The target is a toxin-antitoxin system YwqK family antitoxin from Glycomyces, possibly a single domain of the protein.

Target sequence: MGQEELTDTSAMPRVPDDDLDVDGDQRFSYEGRRFTGIGFEENRGGGRDEIAYRDGYQHGPARTIAADGTVLVEDWYCKAFRHGVSRQFRPDGSLAAAVAYDGGTVVWRVAFDGGVATEQWALPSDAPEQESIAKTRTVYDLPPVPGPSAAASLGVH

Starting nanobody, numbered sequentially along the chain: QVQLVESGGGPVEAGGSLRLSCAASGRDAEDYFMAWFRQAPGKEREFLSVLTPTGTLLSIADSVKGRFTMSRDPAKITVYLQMNGLKPEDTAVYYCAASPSPFGFSRRRKLGKVDWGQGTQVTVSS

The two are predicted to dock like this:
Amino acid sequence: MGQEELTDTSAMPRVPDDDLDVDGDQRFSYEGRRFTGIGFEENRGGGRDEIAYRDGYQHGPARTIAADGTVLVEDWYCKAFRHGVSRQFRPDGSLAAAVAYDGGTVVWRVAFDGGVATEQWALPSDAPEQESIAKTRTVYDLPPVPGPSAAASLGVH
Amino acid sequence: QVQLVESGGGPVEAGGSLRLSCAASGRDAEDYFMAWFRQAPGKEREFLSVLTPTGTLLSIADSVKGRFTMSRDPAKITVYLQMNGLKPEDTAVYYCAASPSPFGFSRRRKLGKVDWGQGTQVTVSS
């Protein structure tokens, strides 16, 4: 199931990050089993950092949440790769930036002020990185990354 | 990976002010969280402040709140630490740090890489 299942983490088990074990392959476990759920810890601002896991890998959203509950940063992972549209928010909840990762590589970014795109960049279609990006996506069966037109669409990742 | 160069340290009298700068360079440096730390002689490195890539303050340590202000100039990929009301106990080496992930600065577990500058000495005389 696609990105919609990755977004809904409200029913997942929640475990303090300190209670997770990690092995030499960067796979996370809880009580001797590969962890599927949310790892969390209090961040330095008095809010929380939350990381979604599936079968011991980072998979789904990773969020920095302010003490008042405002999401300041929302990153996405797939099979341990940073993958999808990362979004950064101002304290008032407005979108400040969107950055797209394709298998760990930035492929576009858009900055916002007052709800308007003020700056954007995309990896050129002829950039040498494009071949390695496509190979990584294919080898690891990563979903396609939305294009820059999705930058302001908060449900798209 | 980014490279970080701090500047602006030096001697200052108690009650005085200094402004530290940290210039970041490298691929995608504008997408990095940026932080200041310091290390006084014989002490562990102390977290001071962290900004998001767009310059939003995520946290500032209580020990310096109201006296220190962190800011970011996205056009230059430069962060600043404005230090006012300096005290002898502020004497330390001040370090700039950067990570593409906010989790690089977590207290208990680090999930992102952290790049460090070389440090700049601040010495506050009484």

All structures and binding outcomes here come from computation rather than measurement.

With Phe105Trp, binding to the target is expected to decrease sharply relative to the starting design. Phe105, in the binder's CDR3, hydrogen bonds through its backbone to target Arg44. With tryptophan there, the complex cannot be modelled reliably, so there are no new contacts to compare. The larger ring may not fit this loop conformation, and Phe105 stays.

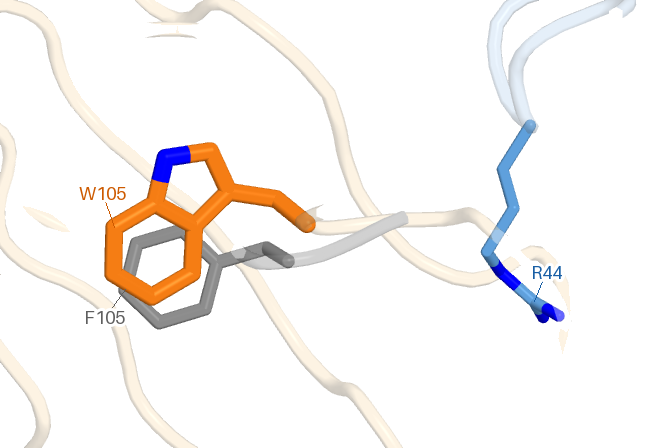
Phe105Trp beside target Arg44, with the old side chain in gray, the new one in orange and target residues in blue. Dashes in these pictures mark polar contacts in a single prediction; a bond that most other predictions lack is treated as absent in the text.

The Pro102Ala variant, set against the starting design, is a stronger predicted binder. Pro102 in CDR3 only grazes target Thr64 and Asp75, and alanine just brushes Thr64, so the contacts do not explain the gain. Removing the proline ring might let the loop settle more comfortably. This variant becomes the best design so far.

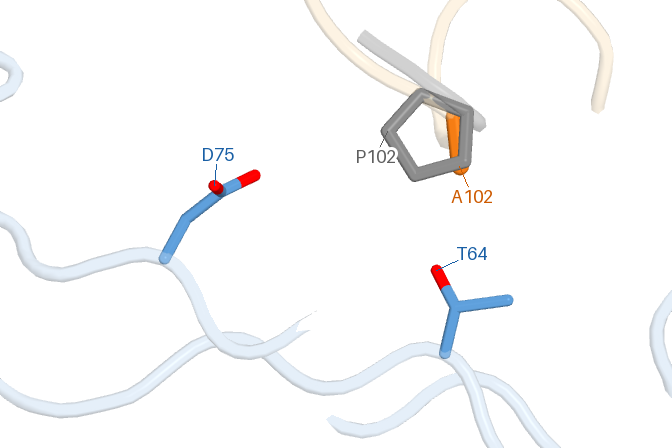
Pro102Ala with target Thr64 and Asp75.

Versus the best design so far, the Pro100Tyr variant is predicted to bind about equally well. The backbone of Pro100 in CDR3 hydrogen bonds to target Arg82, whereas tyrosine rests against that arginine. Binder Asp31 gains hydrogen bonds to target Gln88 and Tyr101, but binder Asp28 loses its salt bridge to target Arg109, and binder Phe103 leaves target Ala62. These and other shifts appear to cancel, and proline is retained.

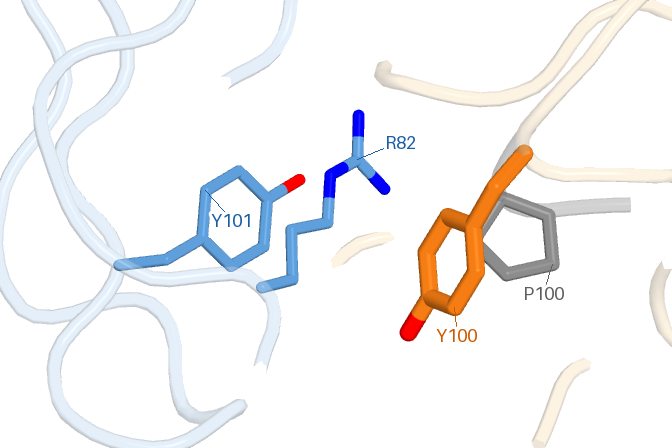
Pro100Tyr with target Arg82 and Tyr101.

For Ser106Arg, the computed effect on binding is favorable. The short CDR3 serine hardly reaches target Glu41, Arg44 and Asp49. Arginine lies along Glu41 and forms salt bridges with Asp17, Glu41 and Asp49, an acidic cluster drawn from a helix and the strands. A long, positively charged side chain suits such a patch, which probably accounts for the gain. The binder's own Arg109 also picks up a hydrogen bond to the backbone of target Leu20. The substitution is carried forward.

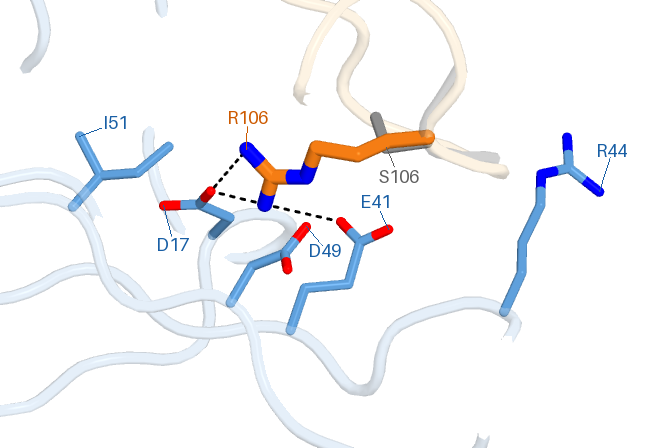
Ser106Arg with target Asp17, Glu41, Arg44, Asp49 and Ile51.

Predicted binding improves with Thr54Ser and Arg109Asn together. In CDR2, Thr54 sits against target Ala96, while serine hydrogen bonds to target Gln88 through both side chain and backbone. In CDR3, binder Arg109 had bonded to the backbone of target Leu20 and leaned on target Phe28, and asparagine makes no lasting contact. Neighboring binder Lys110 takes over both roles and also bonds to the backbone of target Asp17. Either substitution, or both, could be responsible for the gain, and both join the best design so far.

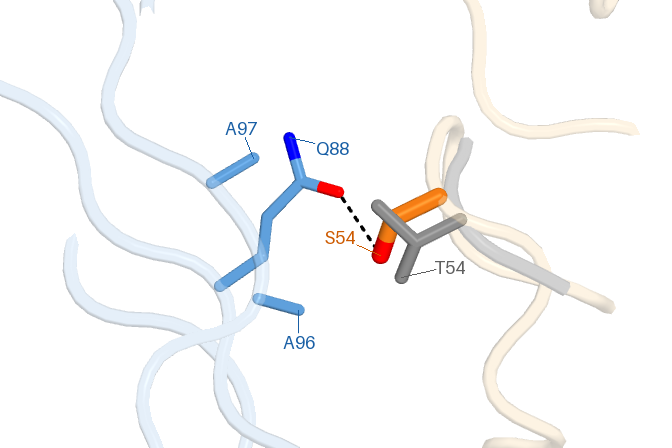
Thr54Ser with target Gln88, Ala96 and Ala97.

Once Ser54Phe is introduced, binding is expected to fall far below that of the best design so far. Phenylalanine contacts target Ala97 and Ala111, but the hydrogen bonds from this CDR2 position to target Gln88 disappear. The new nonpolar contact seems a poor exchange for a small residue that can sit close to the glutamine amide. Serine stays.

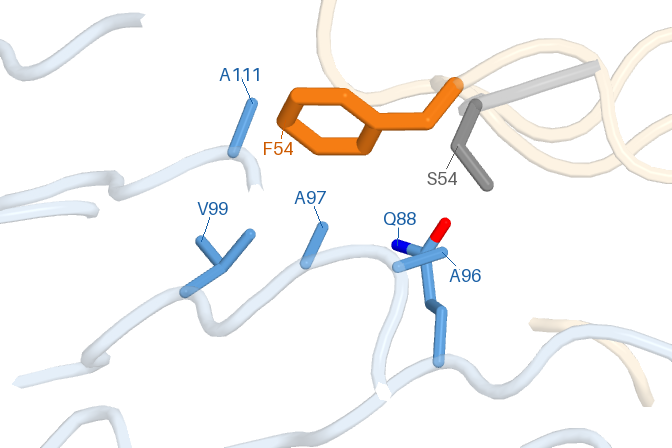
Ser54Phe with target Gln88, Ala96, Ala97, Val99 and Ala111.

Set against the best design so far, the Thr52Pro variant is a weaker binder in the prediction. Thr52 in CDR2 lies at the edge of contact with target Val73 and Gln88, and proline presses more closely on Gln88. Binder Thr56 shifts from target Pro91 to Arg90, and binder Asp28 loses its salt bridge to target Arg109. Proline restricts the backbone and removes an amide hydrogen, so it may distort the loop. It is not kept.

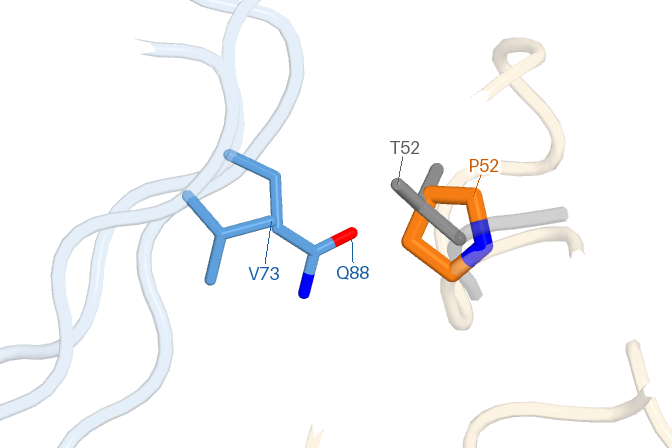
Thr52Pro with target Val73 and Gln88.

Compared with the best design so far, the Ser101Pro variant is probably the weaker binder, as modelled. Ser101 in CDR3 only skims target Tyr77 and Arg82, while proline fits against Val73 and Arg82. Binder Asp31 moves from target Arg109 toward Gln88, Val99 and Tyr101. The salt bridge between binder Asp28 and target Arg109 is lost, as is the bond from the binder's Ser54 backbone to Gln88. The local gain seems to disturb the other loops, and serine remains.

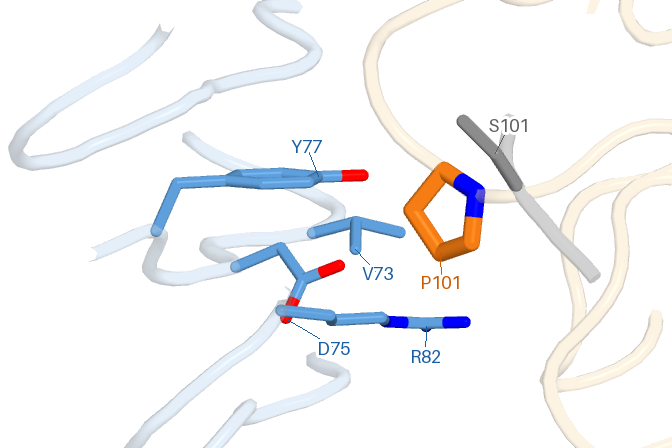
Ser101Pro with target Val73, Asp75, Tyr77 and Arg82.

Looking at Phe103His, the predicted verdict on binding is unfavorable. Phe103 in CDR3 covers target Asp49, Ile51, Ala62 and Arg63, on the face of the strands. Histidine stays on Asp49 and Ile51 and adds a hydrogen bond to Asp49, but no longer reaches the other two. Binder Arg27 also loses its salt bridge to target Glu129. Burying a polar ring beside Ile51 may cost more than the hydrogen bond returns, and histidine is dropped.

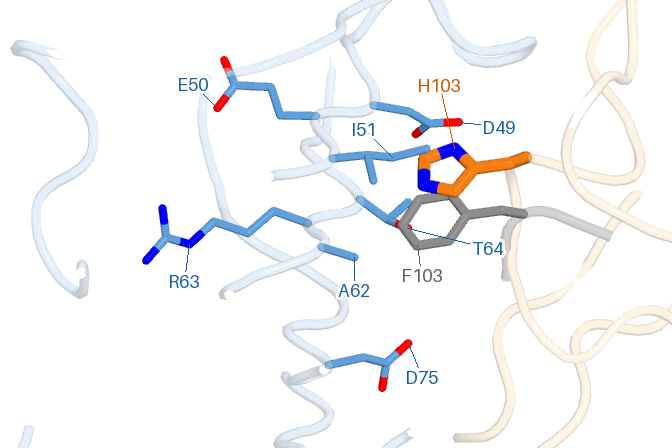
Phe103His with target Asp49, Glu50, Ile51, Ala62, Arg63, Thr64 and Asp75.

With Leu111Pro, computed binding worsens greatly. Leu111 in CDR3 nestles against target Phe28 and Gln58, whereas proline keeps only a faint contact with Gln58. Binder Lys110 loses its hydrogen bonds to the backbone of target Asp17 and Leu20, and binder Arg106 no longer lies along target Glu41. Proline probably both removes a hydrophobic anchor and bends this stretch out of position, which a new contact between binder Ala102 and target Val73 does not offset. Leucine is retained.

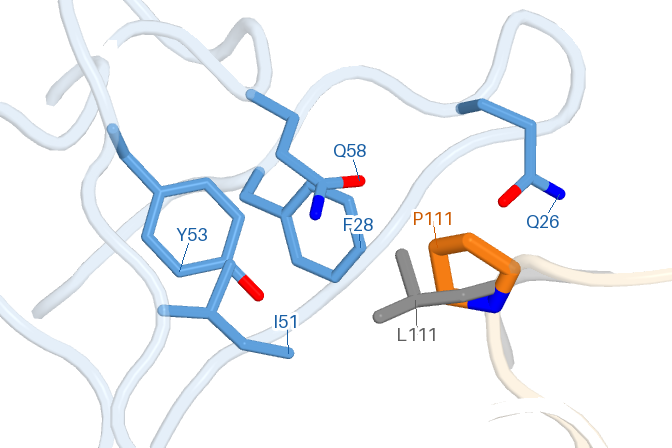
Leu111Pro with target Gln26, Phe28, Ile51, Tyr53 and Gln58.

When Pro53Glu is made, binding is expected to drop steeply relative to the best design so far. Pro53 in CDR2 rests on target Gln88. Glutamate keeps that contact and adds a hydrogen bond, and binder Thr52 engages Gln88 as well, so the contacts alone do not account for the loss. The proline may hold the loop in shape, or a partly buried carboxylate may be costly. Pro53 stays.

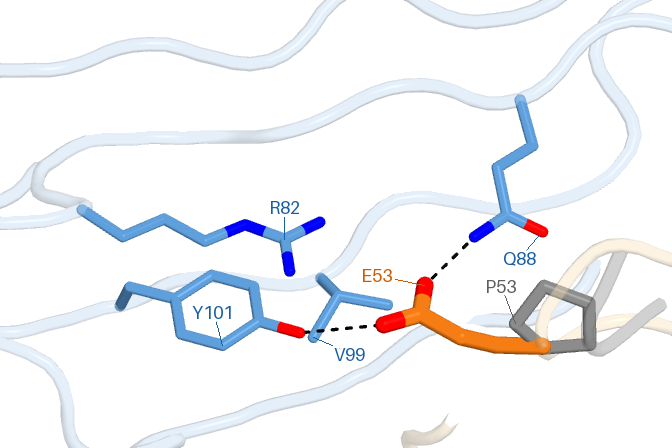
Pro53Glu with target Arg82, Gln88, Val99 and Tyr101.

The Phe103Leu variant, next to the best design so far, is a roughly equivalent predicted binder. Leucine keeps the CDR3 contacts with target Asp49 and Ile51 and gives up Ala62 and Arg63. Binder Arg106 and Leu111 also ease away from target Glu41 and Gln58, respectively. Histidine covers the same reduced patch and fares worse, which suggests that nonpolar character matters more here than reach or aromaticity. With no clear gain, phenylalanine remains.

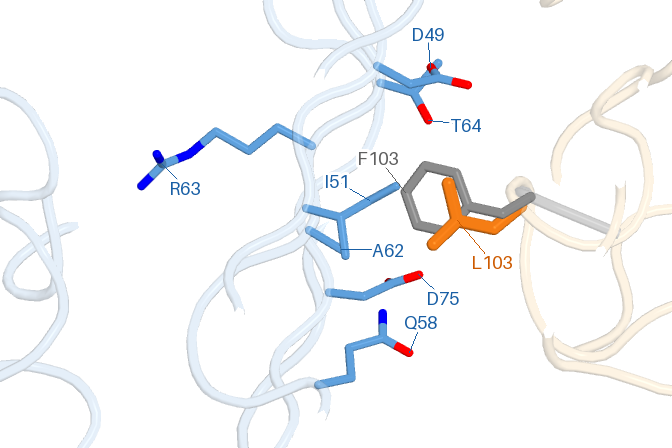
Phe103Leu with target Asp49, Ile51, Gln58, Ala62, Arg63, Thr64 and Asp75.

Versus the best design so far, the variant combining Asp28Trp and Glu30Leu is predicted to be the weaker binder. Both original CDR1 residues form salt bridges with target Arg109. Tryptophan instead lies against target Val106, Arg109 and Trp121, while leucine scarcely meets Arg109. CDR2 shifts too, with binder Ser54 trading its bonds to target Gln88 for one to the backbone of Phe89, and binder Leu58 leaving target Leu72. Lost charge pairing is a plausible cause, though the effects of the two substitutions cannot be separated. Neither is kept.

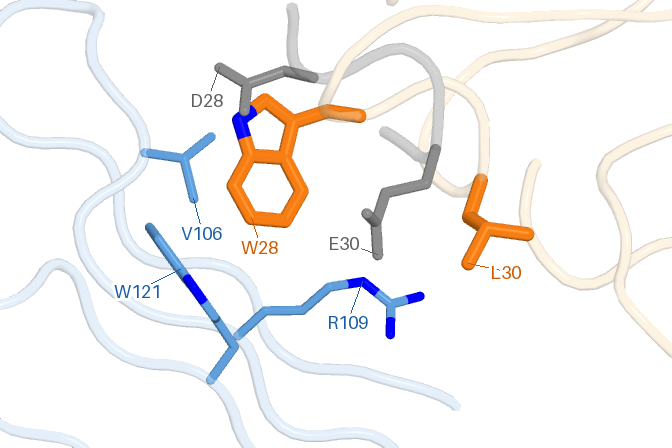
Asp28Trp and Glu30Leu with target Val106, Arg109 and Trp121.

For Arg106Asn, the predicted effect on binding is strongly unfavorable. In the best design so far, this CDR3 arginine forms salt bridges with target Asp17 and Glu41. Asparagine still touches Glu41 and hydrogen bonds to it and to Asp49, but it is neutral and does not reach Asp17. Binder Ser59 also loses its bond to the backbone of target Gly45. Since serine likewise falls short of arginine, the acidic patch appears to need charge and length beyond a simple hydrogen bond donor. Arginine stays.

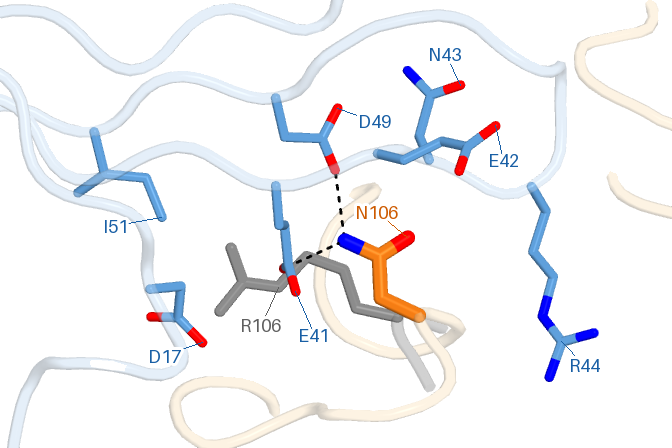
Arg106Asn with target Asp17, Glu41, Glu42, Asn43, Arg44, Asp49 and Ile51.

Modelled binding worsens by a wide margin with Leu57Arg and Phe103Tyr together. Leu57 in CDR2 lightly brushes target Leu72, and arginine finds no stable partner. In CDR3, tyrosine keeps phenylalanine's contacts with target Asp49, Ile51 and Ala62 and hydrogen bonds to the backbone of Arg63. Binder Leu58 gains contact with target Thr64, while binder Asp31 no longer lies against target Arg109. These modest changes do not explain so large a loss, and it cannot be assigned to either substitution alone. Both are discarded.

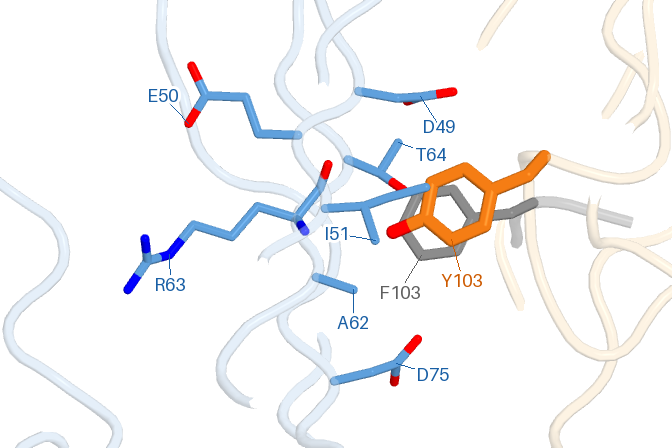
Phe103Tyr with target Asp49, Glu50, Ile51, Ala62, Arg63, Thr64 and Asp75.

The best design overall carries Thr54Ser, Pro102Ala, Ser106Arg and Arg109Asn. It is predicted to bind far better than the starting nanobody, and its interface is modelled with confidence.

Final sequence: QVQLVESGGGPVEAGGSLRLSCAASGRDAEDYFMAWFRQAPGKEREFLSVLTPSGTLLSIADSVKGRFTMSRDPAKITVYLQMNGLKPEDTAVYYCAASPSAFGFRRRNKLGKVDWGQGTQVTVSS

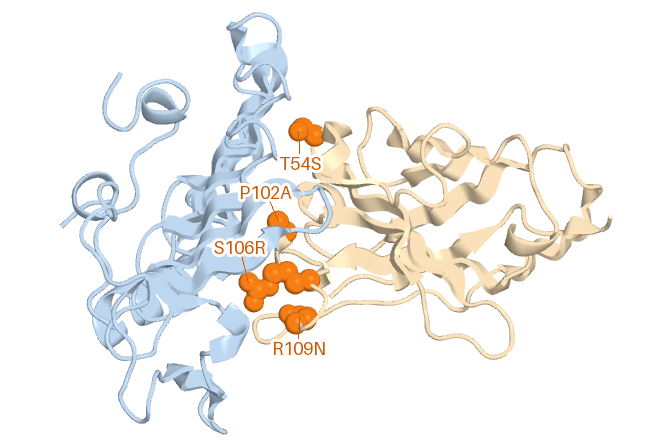
The whole final complex, with the target in pale blue, the binder in pale orange and the side chains that differ from the start as orange spheres.

For this target, the predictions favor a CDR3 that combines positive charge with nonpolar anchors. Binder position 106 does best with arginine, facing the acidic patch around target Asp17 and Glu41, and binder Arg108 and Lys110 add salt bridges to target Asp18 and Asp17. Position 103 suits phenylalanine or leucine over target Ile51, and position 111 suits leucine against target Phe28 and Gln58. Alanine is preferred to proline at 102, and phenylalanine to tryptophan at 105. In CDR2, the predictions favor Pro53 and a small polar residue at 54, both meeting target Gln88. In CDR1, they favor keeping the acidic side chains at 28, 30 and 31 around target Arg109.

The changes they disfavor are new prolines at binder positions 52, 101 and 111, bulky rings at 54 and 105, glutamate at 53, histidine at 103 and short neutral residues at 106. Several of these add a hydrogen bond or closer packing and still lower predicted binding, so a new contact is best judged alongside its chemical setting and what it displaces elsewhere.